Binder design against a helix-turn-helix transcriptional regulator

The target was a helix-turn-helix transcriptional regulator from Actinomycetes.

Target sequence: MNESDQDRCPCRPLLDRLGDRWSVLLLVTLQEGPAHYGDLLRRIGDISRKILAQTLRSLERDGLVIRTVLADSVVKVRYELSPLGHSLAEPLSAIRSWIDDHQPTVEAHQRAYDARTDDPGVTELRRRRATPARPAVPPRGSFGSTAGSTRVPSMV

Starting binder sequence: NPLTKEEVKKKLEDLFSDYKGKKYTPEELQIVANEMVSKIMKFIAENPDLSDSDTDDAFAALKSMYQ

Backbone model:
């Protein structure tokens, strides 16, 4: 961990937020409309309740998300993007679209690089269908599967 | 070491003890409910062993505040 002067960039705290996959996923999810806490837990899937609660508290503290508590006969807790949150979710959606469009190309470049550069102990991938260290696993190049990986939904 | 239903109930009762038995106007109830939800979200964030049922019970415990 480094606490040097380079951590004093004024943009760093928000950039760190944008590097947090759960924050990004919540902002993009809420761009579709307000959602209750339980709905978010179900829709995101692999997020733990602890992480969801922590992330929602952070986004609320940042002013990106508004919590509304409806105290009628039953307490309902609803989250939605603030105007500031919408202004951030829009460019994030554009970045997600770029990822959807270009992830296969990026992966092709990664494979070509790996085959040329730094795997003296690994058989070249263009001669083998799978790496020697692992069984073949389908690529995770599309979003739309749950959980634990940063995958773009394939709803389109 | 998951908390039992009784342990979760007791912790929630302790968390809300200052609110129990009080009457609120609708406007006051919105403020109090907001504060209690903040406490529930903190409780969830600090207790990683809660089940989905325990989480649902935490939010349901606020129902007694409408009386």
């Amino acid at each position: 961990m480094n606490e040097s002067d380079q951590d004093r960039c004024p943009c760093r705290p928000l950039l760190d937020r944008l590097g947090d996959r759960w924050s990004v996923l919540l902002l993009v999810t809420l761009q579709e409309g307000p959602a209750h806490y339980g709905d978010l837990l179900r829709r995101i899937g692999d997020i733990s309740r602890k992480i969801l609660a922590q992330t929602l508290r952070s986004l609320e503290r940042d002013g990106l998300v508004i919590r509304t508590v409806l105290a009628d006969s039953v307490v309902k807790v609803r989250y939605e993007l603030s105007p500031l949150g919408h202004s951030l979710a829009e460019p994030l959606s554009a970045i997600r679209s770029w990822i959807d469009d270009h992830q296969p190309t990026v992966e092709a470049h990664q494979r070509a690089y790996d085959a040329r550069t730094d795997d003296p102990g690994v058989t070249e991938l263009r001669r083998r269908r799978a790496t020697p260290a692992r069984p073949a696993v389908p690529p995770r190049g599309s979003f739309g599967s749950t959980a634990g990986s940063t995958r773009v939904p394939s709803m389109v | 070491n998951p908390l039992t239903k009784e342990e979760v109930k007791k912790k929630l009762e302790d968390l809300f003890s200052d609110y129990k038995g009080k009457k609120y106007t609708p406007e006051e109830l919105q403020i109090v409910a907001n504060e209690m939800v903040s406490k529930i979200m903190k409780f969830i964030a600090e207790n990683p062993d809660l089940s989905d049922s325990d989480t649902d019970d935490a939010f349901a415990a606020l129902k007694s505040m409408y009386q």

All structures and effects on binding described here were computed from predicted complexes, not measured.

Round 1. The swap M41Q replaced a methionine in binder helix 2 that lay against target Y37, A53, L56 and R57. Predicted binding was reduced, and the parent, the best design so far, was kept. The variant could not be placed reliably on the target. A polar amide probably suited this largely nonpolar patch less well than methionine did.

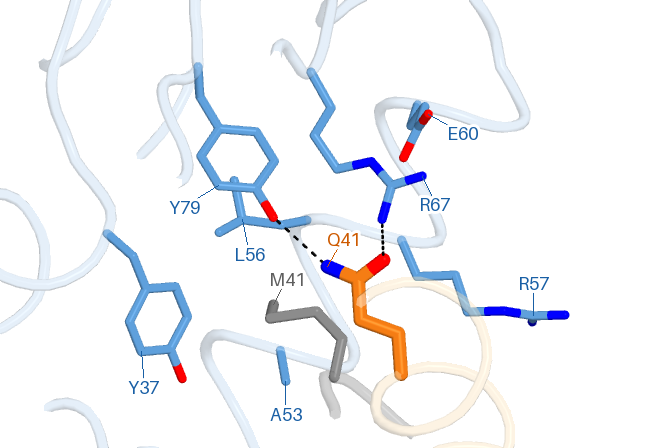
M41Q, with the old side chain in gray, the new one in orange, and target residues including Y37, A53, L56 and R57 in blue. Dashes in these pictures mark polar contacts in a single prediction; some don't hold up in repeat predictions, and the text doesn't count them.

Round 2. Y66F removed the hydroxyl from a helix 3 tyrosine that touched target A71 through V75 and hydrogen-bonded to the D72 backbone. Predicted binding was essentially unchanged, so the parent stayed. F66 touched only target V75, suggesting that the tyrosine's other contacts had added little.

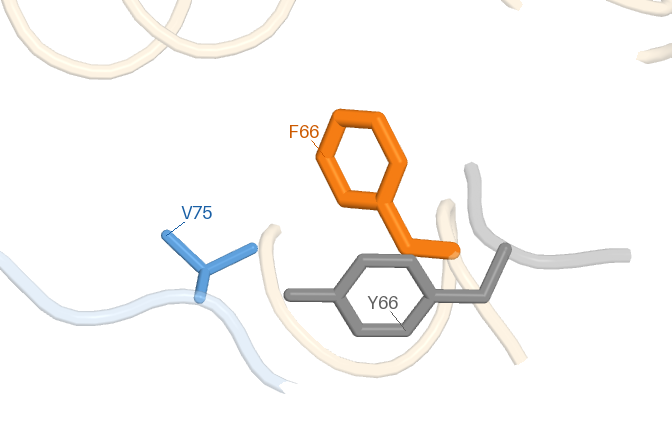
Y66F beside target V75, with the old binder laid onto the new pose.

Round 3. S38Y, D52Y and L62Y introduced tyrosines together. In helix 2, S38 had hydrogen-bonded to target R67; in helix 3, D52 had formed a salt bridge with target R49 and L62 had touched target V75. Predicted binding was greatly reduced, and the swaps were dropped. No dependable pose emerged. Added bulk and the lost charge pair were both plausible causes.

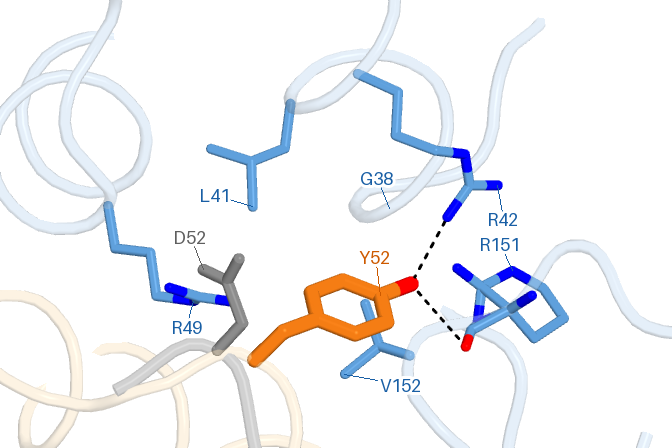
D52Y, with target residues including L41, R42 and R49.

Round 4. A33L, S38W and A45Q enlarged small residues along helix 2. A33 had grazed target V69 and A71, S38 had bonded to target R67, and A45 had brushed target K50, A53, Q54 and R57. The combination was predicted to impair binding severely and was discarded. Its position on the target was uncertain. This face of the helix may have lacked room for so much bulk.

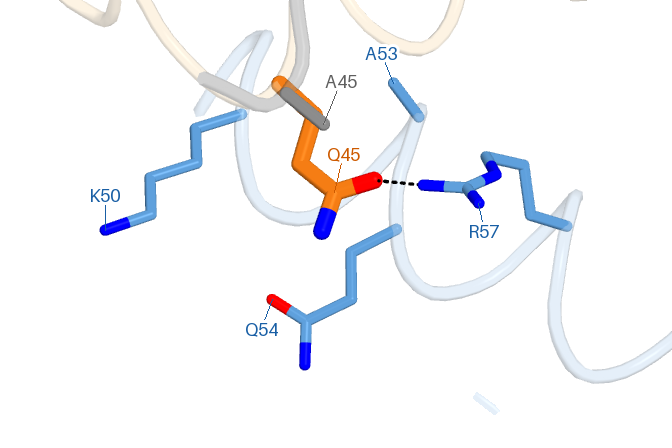
A45Q, with target K50, A53, Q54 and R57.

Round 5. S17A in helix 1 and K63Q in helix 3, both at residues without lasting target contact, accompanied Y66F at the tyrosine lying along target A71 through V75. Predicted binding improved, and this design became the parent. A17 remained out of contact, and F66 touched target A71 and V75. Q63 reached target V74 and V75 and hydrogen-bonded to the V75 backbone, a natural partner for an amide. Since Y66F alone had been neutral, Q63 was a likely contributor, though it was not tested alone.

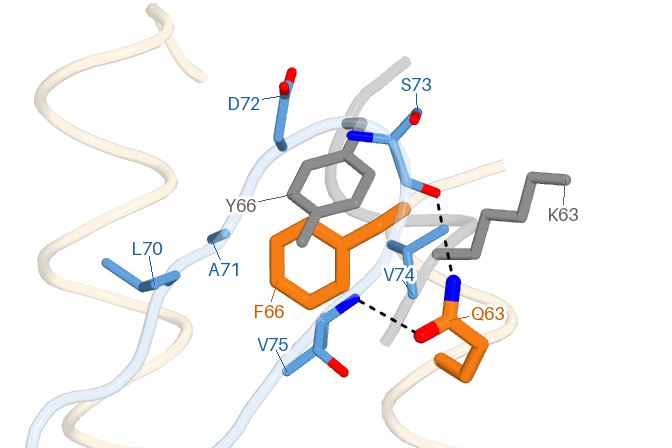
Y66F and K63Q, with target L70 through V75.

Round 6. L29K put a charge on helix 2, where leucine had only skimmed target A71. The swap was predicted to improve binding and was carried forward. K29 touched A71 just as lightly. Elsewhere, binder M41 regained contact with target R57, while backbone hydrogen bonds to target K50 were lost, as was the packing of binder D56 against target R49. The contacts did not explain the gain.

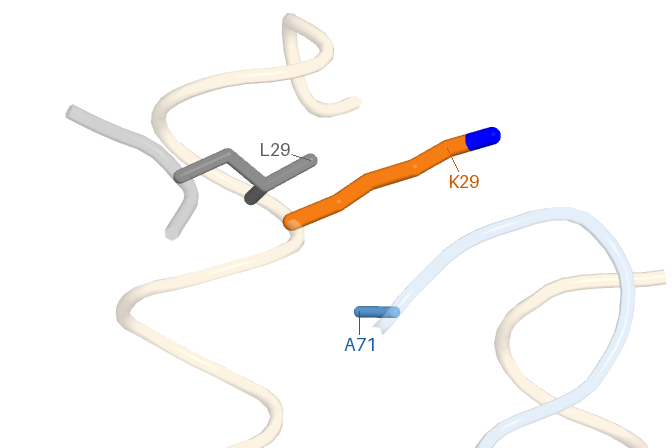
L29K beside target A71.

Round 7. V37F was paired with T55I. V37, in helix 2, had rested against target R67, V69 and V77, and T55, in helix 3, against target R49. Predicted binding was improved, and both swaps entered the parent. F37 kept target R67 and V77 but left V69, while I55 touched target K50 as well as R49. Larger nonpolar groups may have better covered the target's strands and the hydrocarbon stems of its basic residues, but the swaps' effects could not be separated.

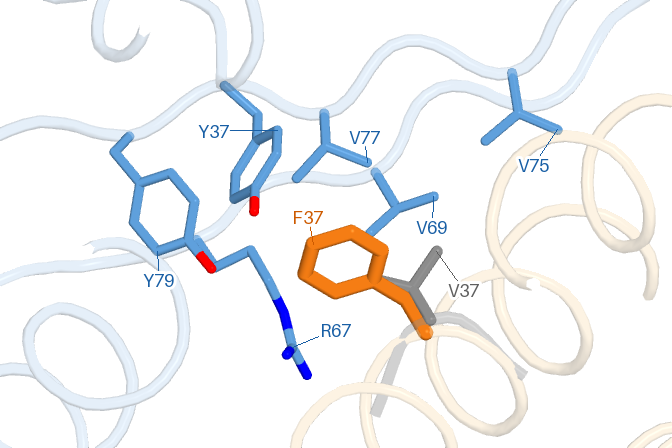
V37F, with target Y37, R67, V69, V75, V77 and Y79.

Round 8. A33V and N34Y changed neighbors in helix 2. A33 had been in marginal contact with target V69 and A71, while N34 had hydrogen-bonded to target R67 and touched V69. Predicted binding fell, and neither swap was kept. V33 nevertheless met target V69, A71 and V75, and Y34 bonded to target E60 and R67. At the far end of the interface, binder P48 and I55 lost their contacts with target K50, so the extra bulk may have shifted the binder.

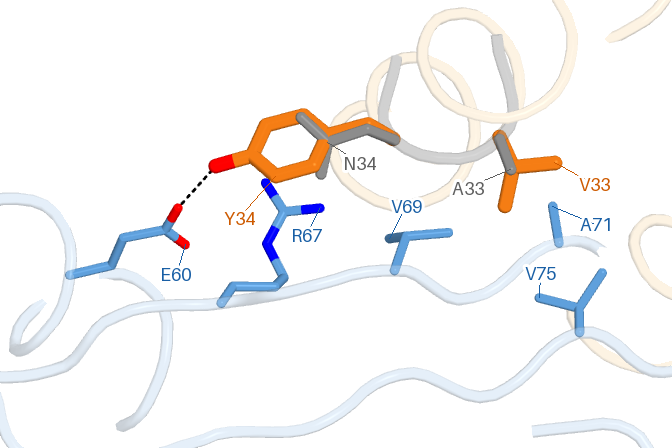
N34Y and A33V, with target E60, R67, V69, A71 and V75.

Round 9. S38W, made alone, replaced the helix 2 serine that hydrogen-bonded to target R67. It was predicted to impair binding greatly, and the parent was retained. The tryptophan lost the bond and hardly reached R67. The site appeared to favor a small polar residue, in keeping with rounds 3 and 4, which had also placed large rings there.

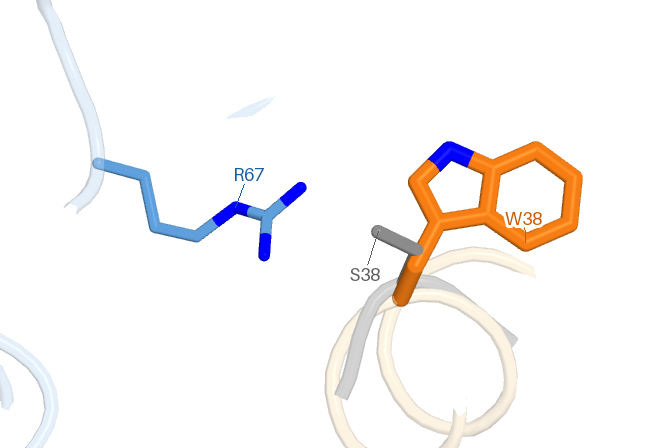
S38W beside target R67.

Round 10. L50F changed a loop residue that grazed target K50. In helix 3, D56S replaced a salt-bridge partner of target R49, and F59M a ring lying against target Y37. Predicted binding was reduced, and the set was dropped. F50 made a backbone hydrogen bond to target K50, and M59 still touched target Y37. S56 stayed against R49 but could not pair with its charge, a possible cost alongside the loss of the aromatic ring.

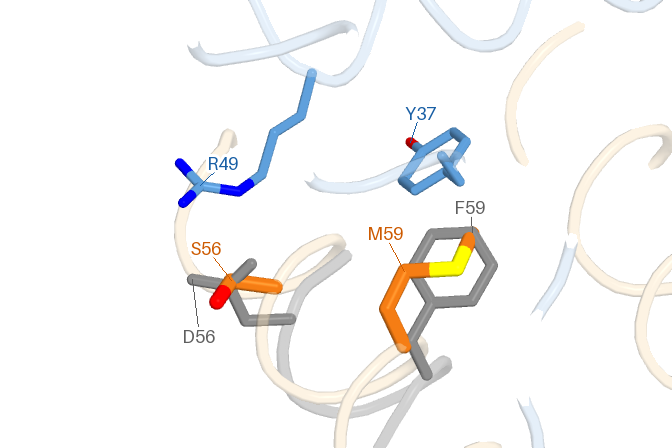
D56S and F59M, with target Y37 and R49.

Round 11. A45E, F59I and Q63I were combined. A45 had lightly touched target Q54 and R57, F59 had met target Y37, and Q63 had bonded to the target V75 backbone. Predicted binding dropped sharply, leaving the parent in place. The complex could not be modelled with confidence. Isoleucine could supply neither an aromatic face nor a side-chain hydrogen bond, but no single swap could be blamed.

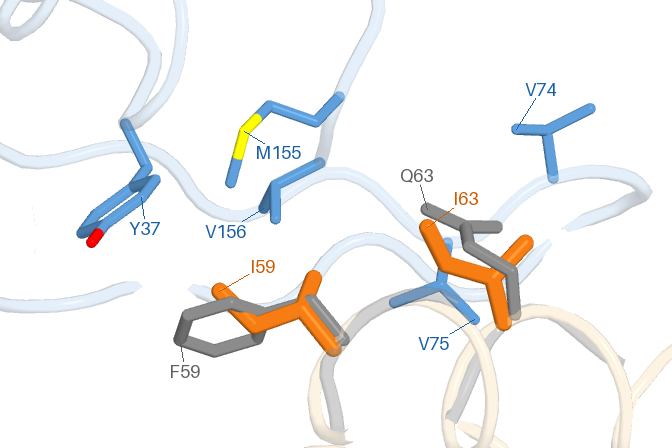
F59I and Q63I, with target residues including Y37, V74 and V75.

Round 12. K42E reversed the charge of a helix 2 residue lying against target R57, and P48W replaced a loop proline whose backbone bonded to target K50. The pair was predicted to impair binding and was not kept. W48 preserved the backbone bond, while E42 made only glancing contact with R57 and no salt bridge. Losing that packing, or proline's restraint on the loop, may have mattered.

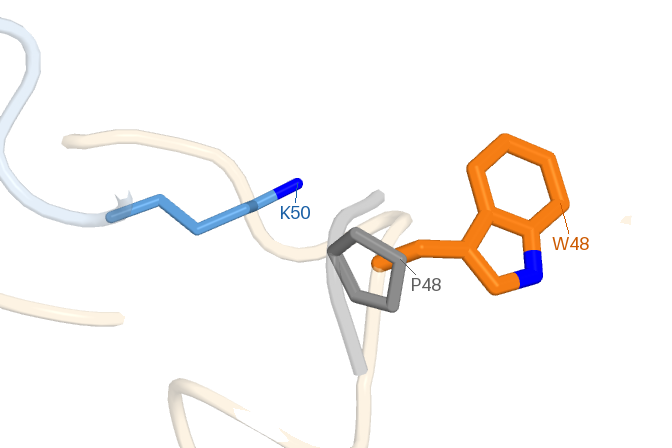
P48W beside target K50, with the old binder laid onto the new pose.

Round 13. K42E, at the lysine against target R57, was next combined with F66Y, at the ring against target V75. Predicted binding was greatly reduced, and the parent stood. E42 again scarcely met R57. Y66 touched target A71 and V75 without recovering the starting design's bond to target D72. Tyrosine and phenylalanine had been comparable in round 2, and the contacts did not account for so large a loss.

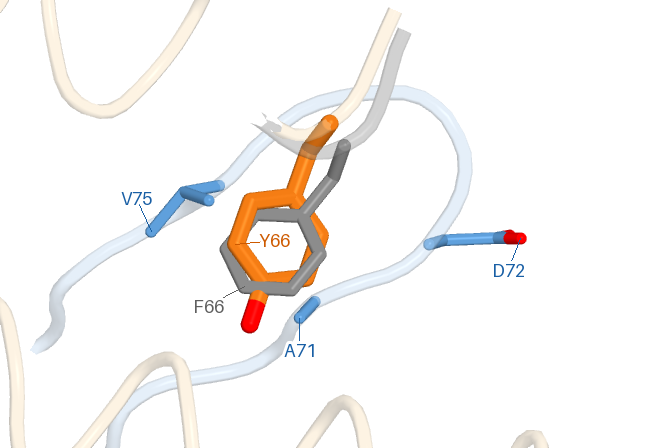
F66Y, with target A71, D72 and V75.

Round 14. A45H enlarged the helix 2 alanine that brushed target Q54 and R57. Predicted binding was about the same, and the swap was not adopted. H45 settled against R57 while binder K42 lost its contact there, so one interaction may simply have replaced another.

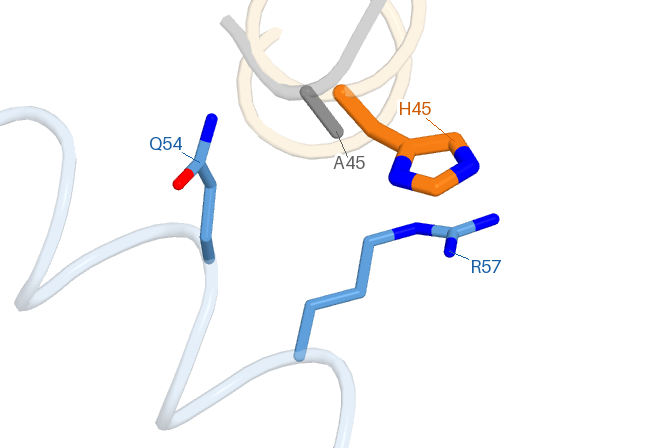
A45H, with target Q54 and R57.

Round 15. D49A changed a loop residue with no persistent target contact, D52A removed a salt-bridge partner of target R49, and F59S removed the ring against target Y37. A large reduction in binding was predicted, and the swaps were discarded. A49 remained out of contact, A52 only skimmed target R49, and S59 no longer engaged the target. Giving up both the charge pair and the aromatic packing was the likely cause.

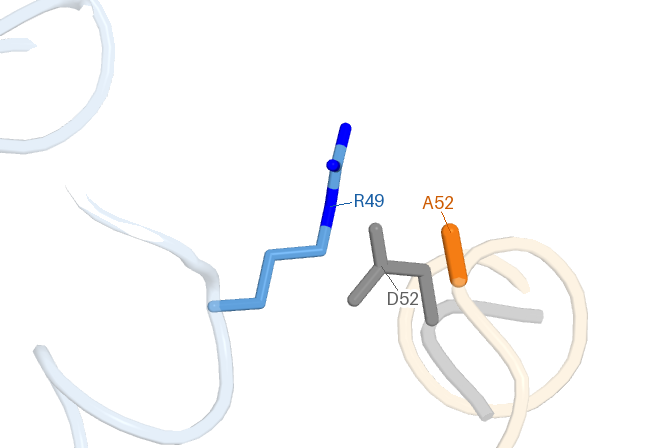
D52A beside target R49.

Round 16. D52E lengthened the acid paired with target R49, and Q63V replaced the amide bonded to the target V75 backbone. Predicted binding was reduced, so the parent was kept. E52 retained the salt bridge, touched target S48 and bonded to the backbones of target R49 and K50. V63, however, lost hold of the target. That loss may have outweighed the new contacts, consistent with a useful role for Q63.

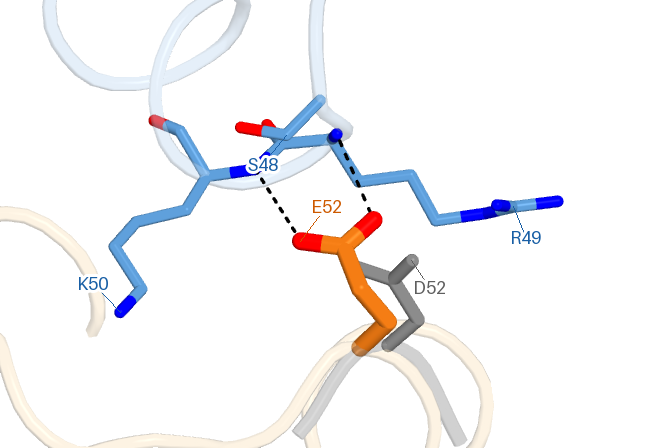
D52E, with target S48, R49 and K50.

Round 17. Q30Y, L50E and D52Q were made together. Q30, in helix 2, had touched target L70 and A71 and bonded to the A71 backbone; L50 had grazed target K50; and D52 had paired with target R49. The set was predicted to impair binding severely and was dropped. Y30 only brushed target V69 and A71, E50 found no stable partner, and Q52 touched R49 without a salt bridge. Weakening polar anchors at both ends of the interface probably contributed.

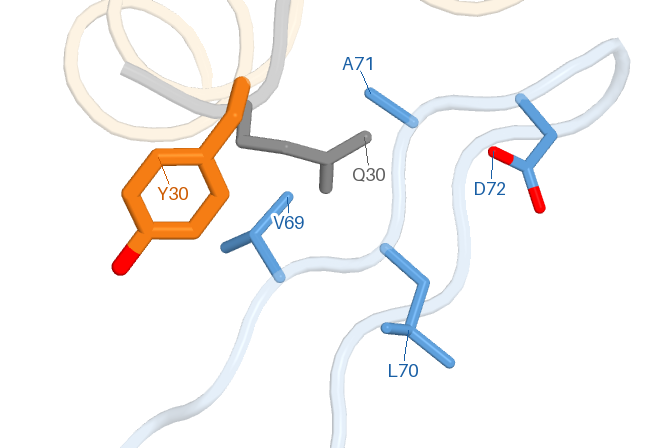
Q30Y, with target V69, L70, A71 and D72.

Round 18. K29M, P48I and F66M replaced the lysine skimming target A71, the proline bonded through its backbone to target K50, and the ring against target V75. Predicted binding declined, and the parent remained. M29 and I48 reproduced the old contacts, and M66 touched target A71 as well as V75. The contacts offered no clear explanation, although a nonpolar residue at 29 had also fared worse than lysine in round 6.

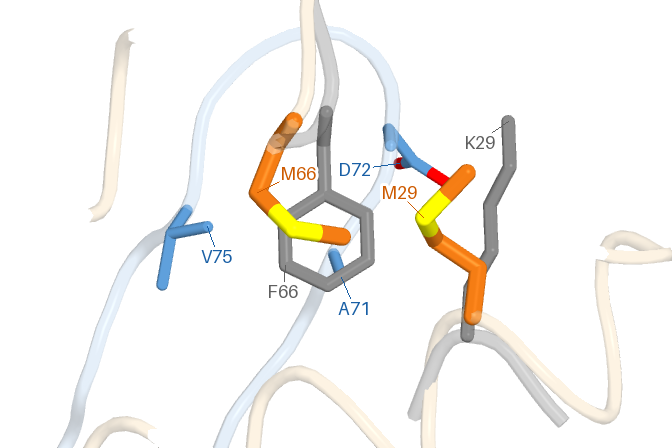
F66M and K29M, with target A71, D72 and V75.

Round 19. E13D, at a helix 1 residue without lasting target contact, was combined with K42E and A45H. K42 had lain against target R57, and A45 had brushed target Q54 and R57. Predicted binding improved, and the swaps were kept. D13 stayed out of contact, H45 rested against R57, and E42 now formed a salt bridge with that arginine. Binder D52 also gained a bond to the target R49 backbone. H45 may have helped hold R57 where E42 could reach it, which would fit rounds 12 to 14, though a role for E13D was not excluded.

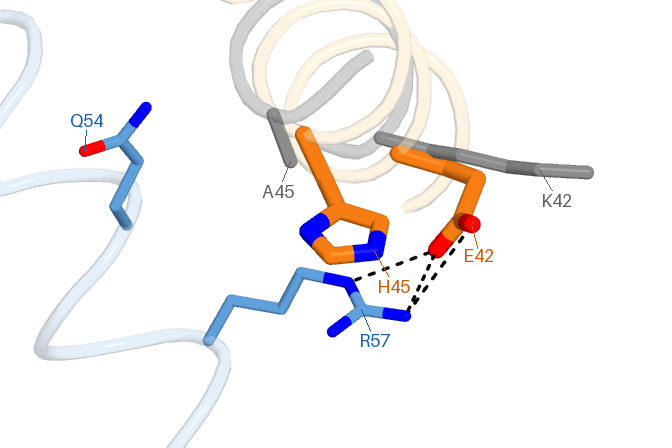
K42E and A45H, with target Q54 and R57.

The round 19 design was the best overall, with a confidently modelled interface and predicted binding far better than at the start. It carried E13D, S17A, L29K, V37F, K42E, A45H, T55I, K63Q and Y66F.

Final binder sequence: NPLTKEEVKKKLDDLFADYKGKKYTPEEKQIVANEMFSKIMEFIHENPDLSDSDIDDAFAALQSMFQ

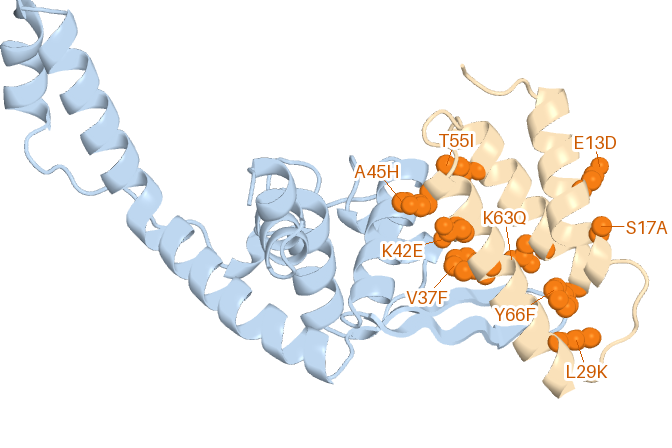
The final complex, with the target in pale blue, the binder in pale orange and side chains that differ from the start as orange spheres.

The predictions favored a nonpolar core on binder helices 2 and 3: methionine at 41 against target A53, phenylalanines at 37 and 59 against target Y37, and isoleucine at 55 along target R49 and K50. Binder L62 and an aromatic ring at 66 covered target V75. Around this core, they favored acids at binder 52 and 56 for target R49, and glutamate at 42, accompanied by histidine at 45, for target R57. The target's strands were best met by neutral polar side chains, with binder N34 and S38 bonding to R67, and Q30 and Q63 to the backbones of A71 and V75. Lysine was preferred to leucine at binder 29, for no evident reason.

Single swaps argued against glutamine at binder 41 and tryptophan at 38. Combined swaps argued, less directly, against enlarging 33 and 34, removing the charges facing target R49, or replacing binder P48, F59, Q30 or Q63. Extra contacts alone were no guarantee of better predicted binding when existing ones were given up.